Our target was a KTSC domain-containing protein from Thermomonosporaceae, possibly one domain of a longer chain. The site was a helical stretch carrying two arginines, together with neighbouring loops and strands rich in aromatic side chains.

Here is the target: MVLTPISSSHLLAAGYDSTTRTLSVQFKGGEIYQYFEVPGSIYEEMVRAQPHPWSAVNRTLRAGYAYRRLS

And here is our starting antibody Fv: VH: QVQLVQSGAEVKKPGSSVKVSCKASGGTFSNLLISWVRQAPGQGLEWMGGILPIYDKTNYAQKFQGRVTITADESSAYMELSSLRSEDTAVYYCATDDESNDYLPFEYWGQGTLVTVSS VL: DIQMTQSPSTLSASVGDRVTITCRASQNVYDYLAWYQQKPGKAPNLLIYKADTLQTGVPSRFSGSGSGTEFTLTISSLQPDDLATYYCQQAFPLYTFGQGTKVEVK

Modelled complex:
Amino acid sequence: MVLTPISSSHLLAAGYDSTTRTLSVQFKGGEIYQYFEVPGSIYEEMVRAQPHPWSAVNRTLRAGYAYRRLS
Amino acid sequence: QVQLVQSGAEVKKPGSSVKVSCKASGGTFSNLLISWVRQAPGQGLEWMGGILPIYDKTNYAQKFQGRVTITADESSAYMELSSLRSEDTAVYYCATDDESNDYLPFEYWGQGTLVTVSS
Amino acid sequence: DIQMTQSPSTLSASVGDRVTITCRASQNVYDYLAWYQQKPGKAPNLLIYKADTLQTGVPSRFSGSGSGTEFTLTISSLQPDDLATYYCQQAFPLYTFGQGTKVEVK
């Protein structure tokens, strides 16, 4: 998955794979989290919400989207 | 600004189920991330799971997966715990953030509901 | 799952003492860290969120610091009303509480 730089106080980059419906976010510490079964509209909201993309979606992503942390 | 009021204490037999309610007022209920936290006597706090009603999405702590079900209607959240054991004796709290706080702390707490499991 | 470890488990101090409680996360939680005070028979009460931001109505003798994996709650001058158990909580990616620190006034 390709991560695109994003303007944020929390994130370095984000990306969305519409085929797998997987949202990937890279935090300032370098850690990458993947969220599964995520609608593309959530990623679009992140992009529109710059410079506050994480604040826009954080609550929603915690509500029930499965995730994993990558190193 | 948000108030959470829980149902009353319950006494249950091992193997049964309990359903605790949490009525919210003073906010936009569908936007609140309502969590359930329990505390056994003399023990610490334990997050069980939560619900965000606008998306009808739930998340559960791994320890409770398969035994807990969290649901909501237009103004209340519910936590049902099945296959009760004596170790499930605890005070059960509902809690939520202010819907605008990005850090999602538990700013508002219900009063707690004592569930006692004994034969 | 993220483990949250508090130290000490029990702390005894005199009125007026500076009290420090530490909380360690098993992985980076950034500044998604809250502190709660709980008195016997009552629900927990939010003291601090965002690691260092005082909740409205909390006395200024309470402060928080840290980020990433190590966090500190400080009471600058212990008062009798501060007899309670204190919990840290990570709020990223889900929620985990520390095991608690019981503060006793001697």

Residues are numbered sequentially along each chain. Every structure and effect I describe is a model's prediction, plausible but unverified by experiment. Each round was compared with the parent sequence, the best design up to that point.

We began with heavy-chain N59D and D98S, and the pair underperformed badly in silico. In CDR-H2, N59 had hydrogen-bonded to the backbone of target R62 and A63, while heavy-chain D98 had no stable partner. The variant could not be placed reliably on the target, and this round alone could not separate the substitutions.

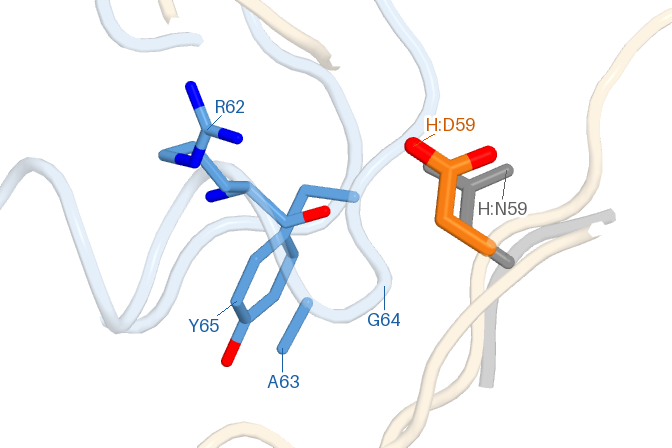
Heavy-chain N59D beside target R62, A63, G64 and Y65, with the old side chain gray, the new one orange and target residues blue. In every panel, a dashed line is a polar contact in that particular model; some don't hold up in repeat predictions, and the text doesn't count them.

Round two combined heavy-chain G50E with light-chain P93A, and the predicted effect was strongly negative. The glycine had just grazed target A63, and the proline had rested on target Y33 and Y67. No trustworthy complex emerged. A glutamate may have crowded the glycine's space, though either change could have been responsible.

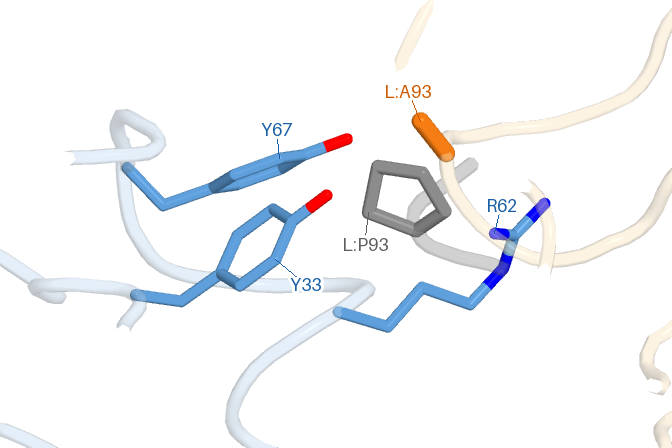
Light-chain P93A with target Y33, R62 and Y67.

Next came heavy-chain N59D alone, which was expected to be a much weaker binder. The model again found no convincing placement, so this substitution was sufficient to do the damage. Asparagine can donate a hydrogen bond to a backbone carbonyl and aspartate normally cannot, which probably mattered beside target R62.

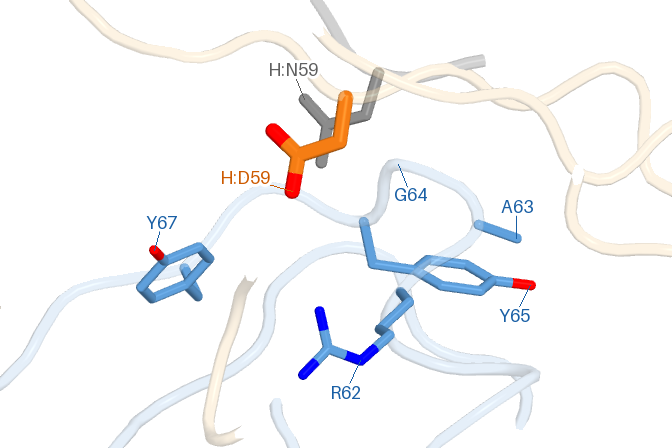
Heavy-chain N59D with target R62, A63, G64, Y65 and Y67.

Light-chain L94Y, in CDR-L3, was predicted to diminish binding. The tyrosine kept leucine's contact with target Y67 and added a hydrogen bond to the backbone of target Y65. But heavy-chain N59 lost its backbone pairing with target A63, suggesting that the larger ring disturbed a more valuable interaction.

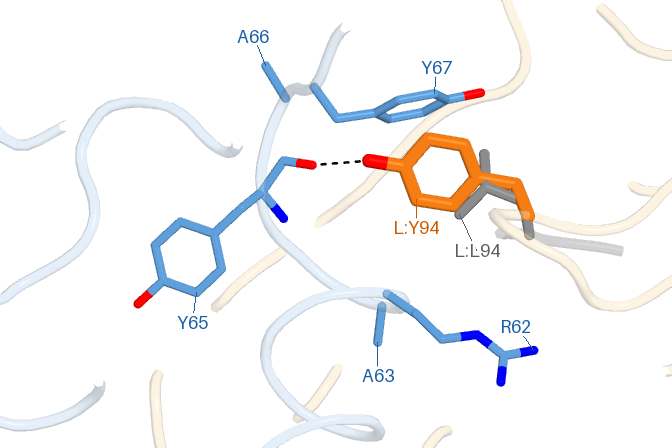
Light-chain L94Y with target R62, A63, Y65, A66 and Y67.

In round five, heavy-chain Y55I and E99G together outperformed the parent sequence in silico. Isoleucine lay against target T60 as the tyrosine had. The glycine gave up the backbone hydrogen bond to target R59, and heavy-chain N101 formed one instead. Other contacts disappeared, so the gain had no obvious structural explanation. Both substitutions were carried forward.

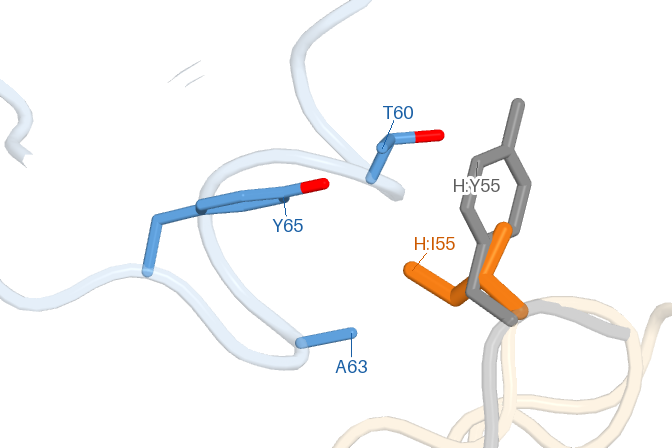
Heavy-chain Y55I with target T60, A63 and Y65.

For heavy-chain N59G with light-chain F92V, the predicted effect was very negative. The changes removed the amide that bonded to the backbone of target R62 and the ring that met target F27 and Y33. The resulting pose was too uncertain to tell us which loss mattered more.

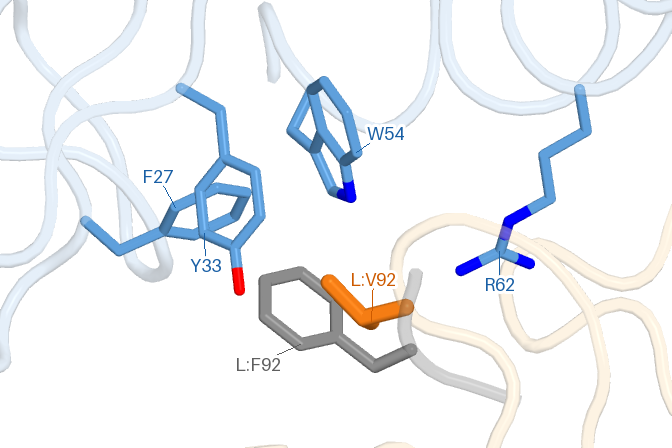
Light-chain F92V with target F27, Y33, W54 and R62.

Round seven, heavy-chain L104G with light-chain P93G, was predicted to boost binding. The leucine had leaned on target R59 and R62, and the proline on target Y33 and Y67, whereas the glycines hardly reached the target. Meanwhile, heavy-chain N31 gained a hydrogen bond to target R59 and heavy-chain L33 settled against it. Perhaps removing bulk let the loops reseat. The pair entered the parent sequence, with neither earning the credit alone.

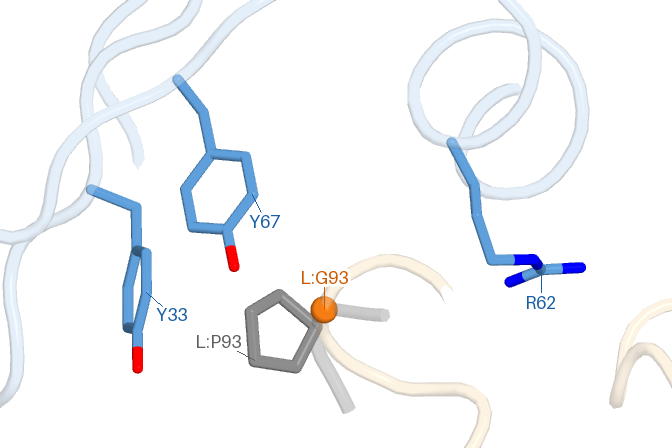
Light-chain P93G with target Y33, R62 and Y67.

Heavy-chain N31D with light-chain Y32H fell far short of the parent sequence in silico. The asparagine had hydrogen-bonded to target R59, and the tyrosine had touched target H10, W54 and N58. An aspartate near an arginine sounds attractive, but histidine offers less surface than tyrosine, and the pair yielded no dependable structure to interpret.

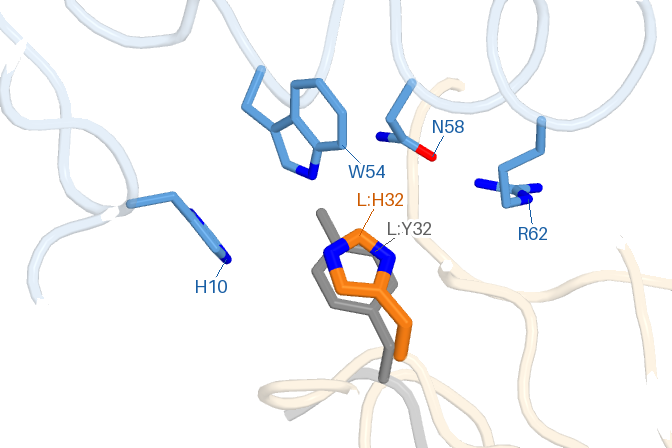
Light-chain Y32H with target H10, W54, N58 and R62.

Round nine brought heavy-chain D97W and light-chain L94E, and the variant was expected to be a far weaker binder. In CDR-H3, D97 had formed a salt bridge with target R59, which tryptophan cannot do. The leucine had only brushed target R62 and Y67. With no credible pose, the lost charge pair remained just a suspect.

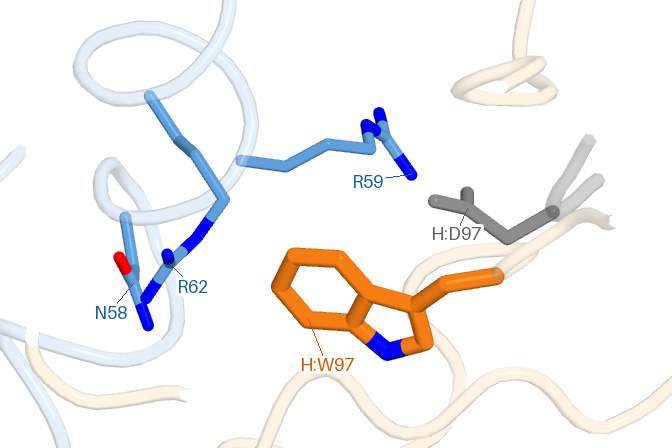
Heavy-chain D97W with target N58, R59 and R62.

Then came light-chain G93M, and its predicted effect was positive. Where glycine had scarcely met target Y67, methionine nestled among target F27, Y33, Y35 and Y67, and light-chain L94 regained its contact with that last ring. A flexible, nonpolar side chain plausibly suited this aromatic pocket. The methionine joined the parent sequence.

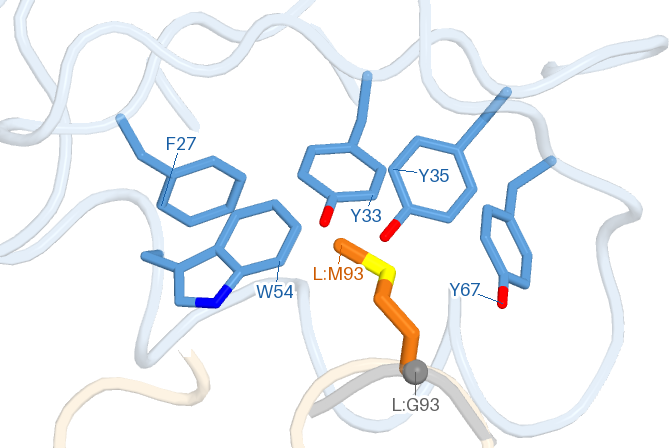
Light-chain G93M with target F27, Y33, Y35, W54 and Y67.

Light-chain Y95D underperformed in silico. The tyrosine had both lain against target R62 and hydrogen-bonded to it, while aspartate made no lasting contact. Heavy-chain N59 and D97 also lost hydrogen bonds. Opposite charge was apparently little use in a side chain too short to reach.

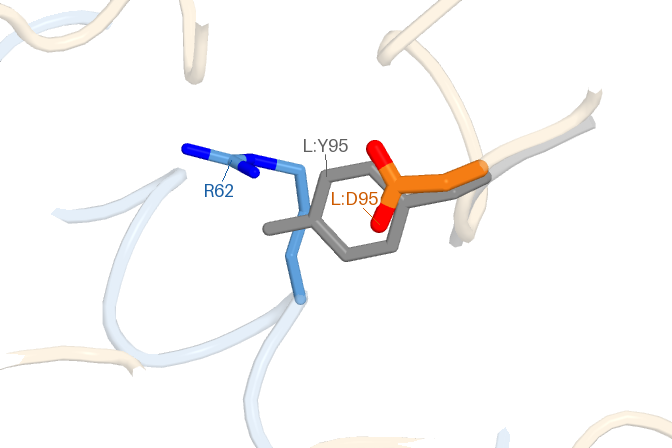
Light-chain Y95D with target R62.

In round twelve, heavy-chain N59S with light-chain Y30W was predicted to diminish binding sharply. Serine bonded only to the backbone of target A63, where asparagine had also engaged target R62 and Y65. Tryptophan still covered target H10 and F27 but lacked tyrosine's hydrogen bonds to target G29 and E31. Either polar loss could have contributed.

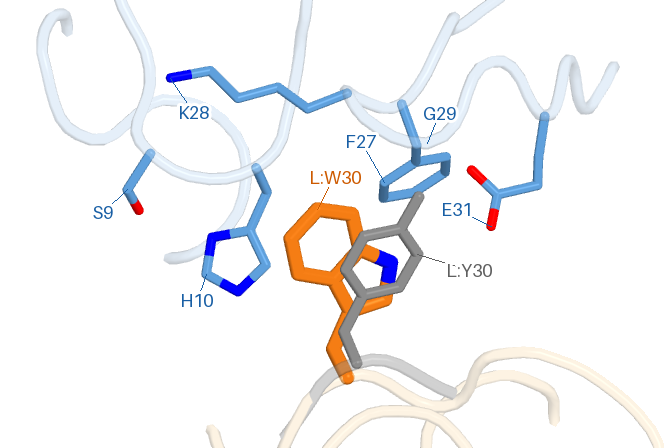
Light-chain Y30W with target S9, H10, F27, K28, G29 and E31.

Heavy-chain L33F and G104Q together had a large negative predicted effect. Glutamine reached target R59 and R62, hydrogen-bonding to the latter, but phenylalanine lost leucine's close fit against target R59 and A63. Hydrogen bonds from heavy-chain N31 and D97 to target R59 were lost too, so the added bulk may have displaced that arginine.

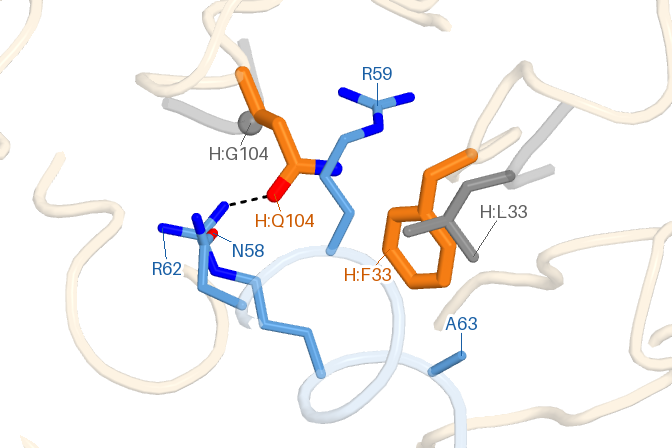
Heavy-chain G104Q and L33F with target N58, R59, R62 and A63.

With light-chain M93R, we had what was expected to be a much weaker binder. Arginine touched the same aromatic residues as methionine and even hydrogen-bonded to target Y35, while light-chain A91 lost its backbone bond to target R62. The likely cost was burying a positive charge in a largely nonpolar pocket.

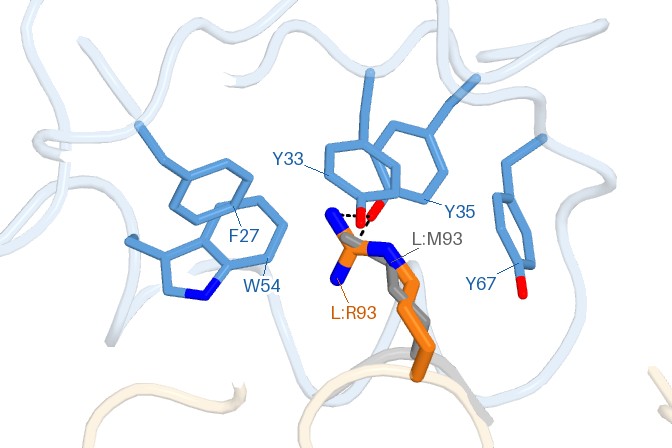
Light-chain M93R with target F27, Y33, Y35, W54 and Y67.

Round fifteen paired heavy-chain T58I with D97W, and it underperformed heavily in silico. Isoleucine, like threonine, only skimmed target A63 and G64. Tryptophan stayed against target R59, but the salt bridge was gone, as were contacts to that arginine from heavy-chain N31 and L33. This again pointed to D97, without isolating it.

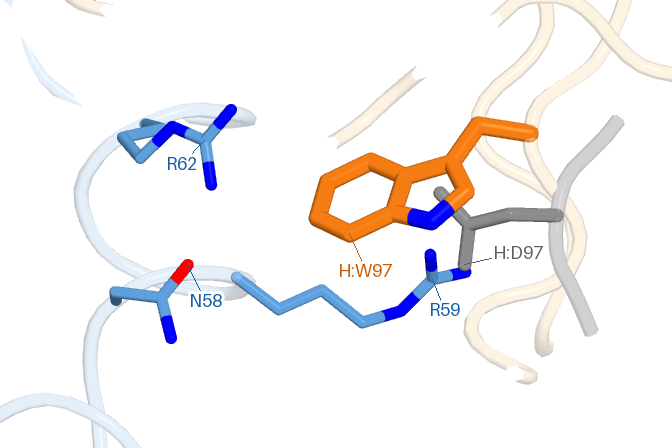
Heavy-chain D97W with target N58, R59 and R62.

Light-chain F92L left predicted binding about the same. Leucine kept the contact with target F27 and gave up the one with target Y33, while light-chain Y32 gained a hydrogen bond to target N58. An aromatic ring thus seemed dispensable here, though the parent sequence kept it.

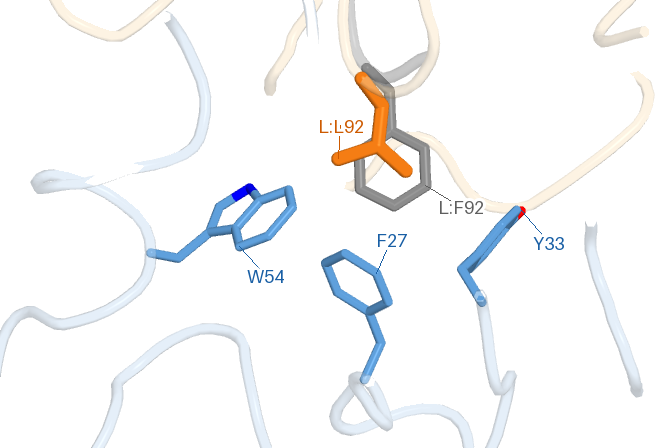
Light-chain F92L with target F27, Y33 and W54.

Heavy-chain N31Y with N59W was predicted to diminish binding greatly. Large rings replaced the asparagines that had hydrogen-bonded to target R59 and to the backbone of target R62, A63 and Y65. The model could not settle on an arrangement, perhaps because these close polar contacts left little room.

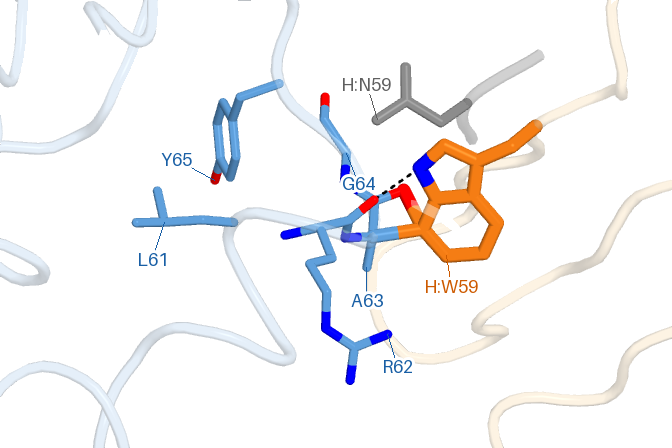
Heavy-chain N59W with target L61, R62, A63, G64 and Y65.

For heavy-chain L32Y, in CDR-H1, the predicted effect was roughly neutral. Both side chains made only glancing contact with target R59. Heavy-chain N31 and D97 lost hydrogen bonds to it without an evident penalty, a caution against reading too much into any one bond. The leucine stayed.

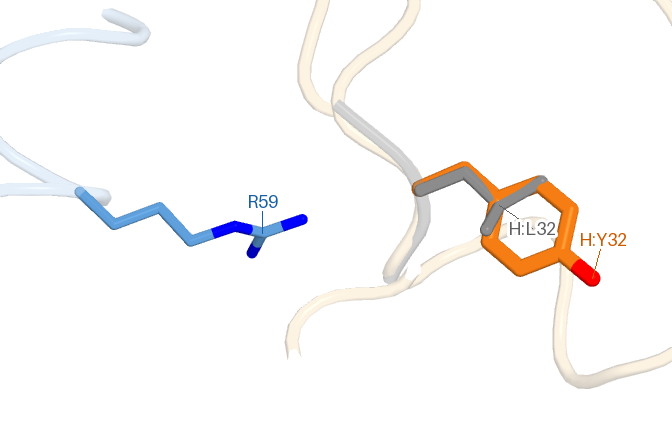
Heavy-chain L32Y with target R59.

That left the round-ten design as the best overall, with heavy-chain Y55I, E99G and L104G and light-chain P93M, reached by way of glycine. It had a confidently modelled interface and was expected to be a far stronger binder than our starting antibody.

Here is its sequence: VH: QVQLVQSGAEVKKPGSSVKVSCKASGGTFSNLLISWVRQAPGQGLEWMGGILPIIDKTNYAQKFQGRVTITADESSAYMELSSLRSEDTAVYYCATDDGSNDYGPFEYWGQGTLVTVSS VL: DIQMTQSPSTLSASVGDRVTITCRASQNVYDYLAWYQQKPGKAPNLLIYKADTLQTGVPSRFSGSGSGTEFTLTISSLQPDDLATYYCQQAFMLYTFGQGTKVEVK

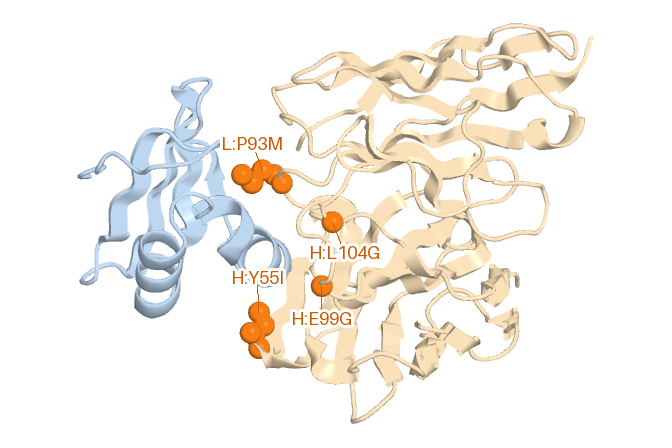
The whole final complex, with the target pale blue, the binder pale orange and side chains that differ from the start as orange spheres.

So what did this target want? The predictions favored a flexible, nonpolar side chain, methionine, at light-chain 93, filling the pocket of target F27, Y33, Y35 and Y67. They favored asparagine at heavy-chain 59 against the backbone of target R62 to Y65, and tyrosine at light-chain 95 against target R62. Light-chain 92 accepted either phenylalanine or leucine.

With less certainty, because the substitutions came in pairs, they favored heavy-chain D97, N31 and L33 around target R59, glycine at heavy-chain 104, and tyrosines at light-chain 30 and 32 near target H10.

They argued against a positive charge in the aromatic pocket, aspartate at heavy-chain 59 or light-chain 95, and tyrosine at light-chain 94. A new hydrogen bond often came with a weaker predicted binder when the contacts around it suffered.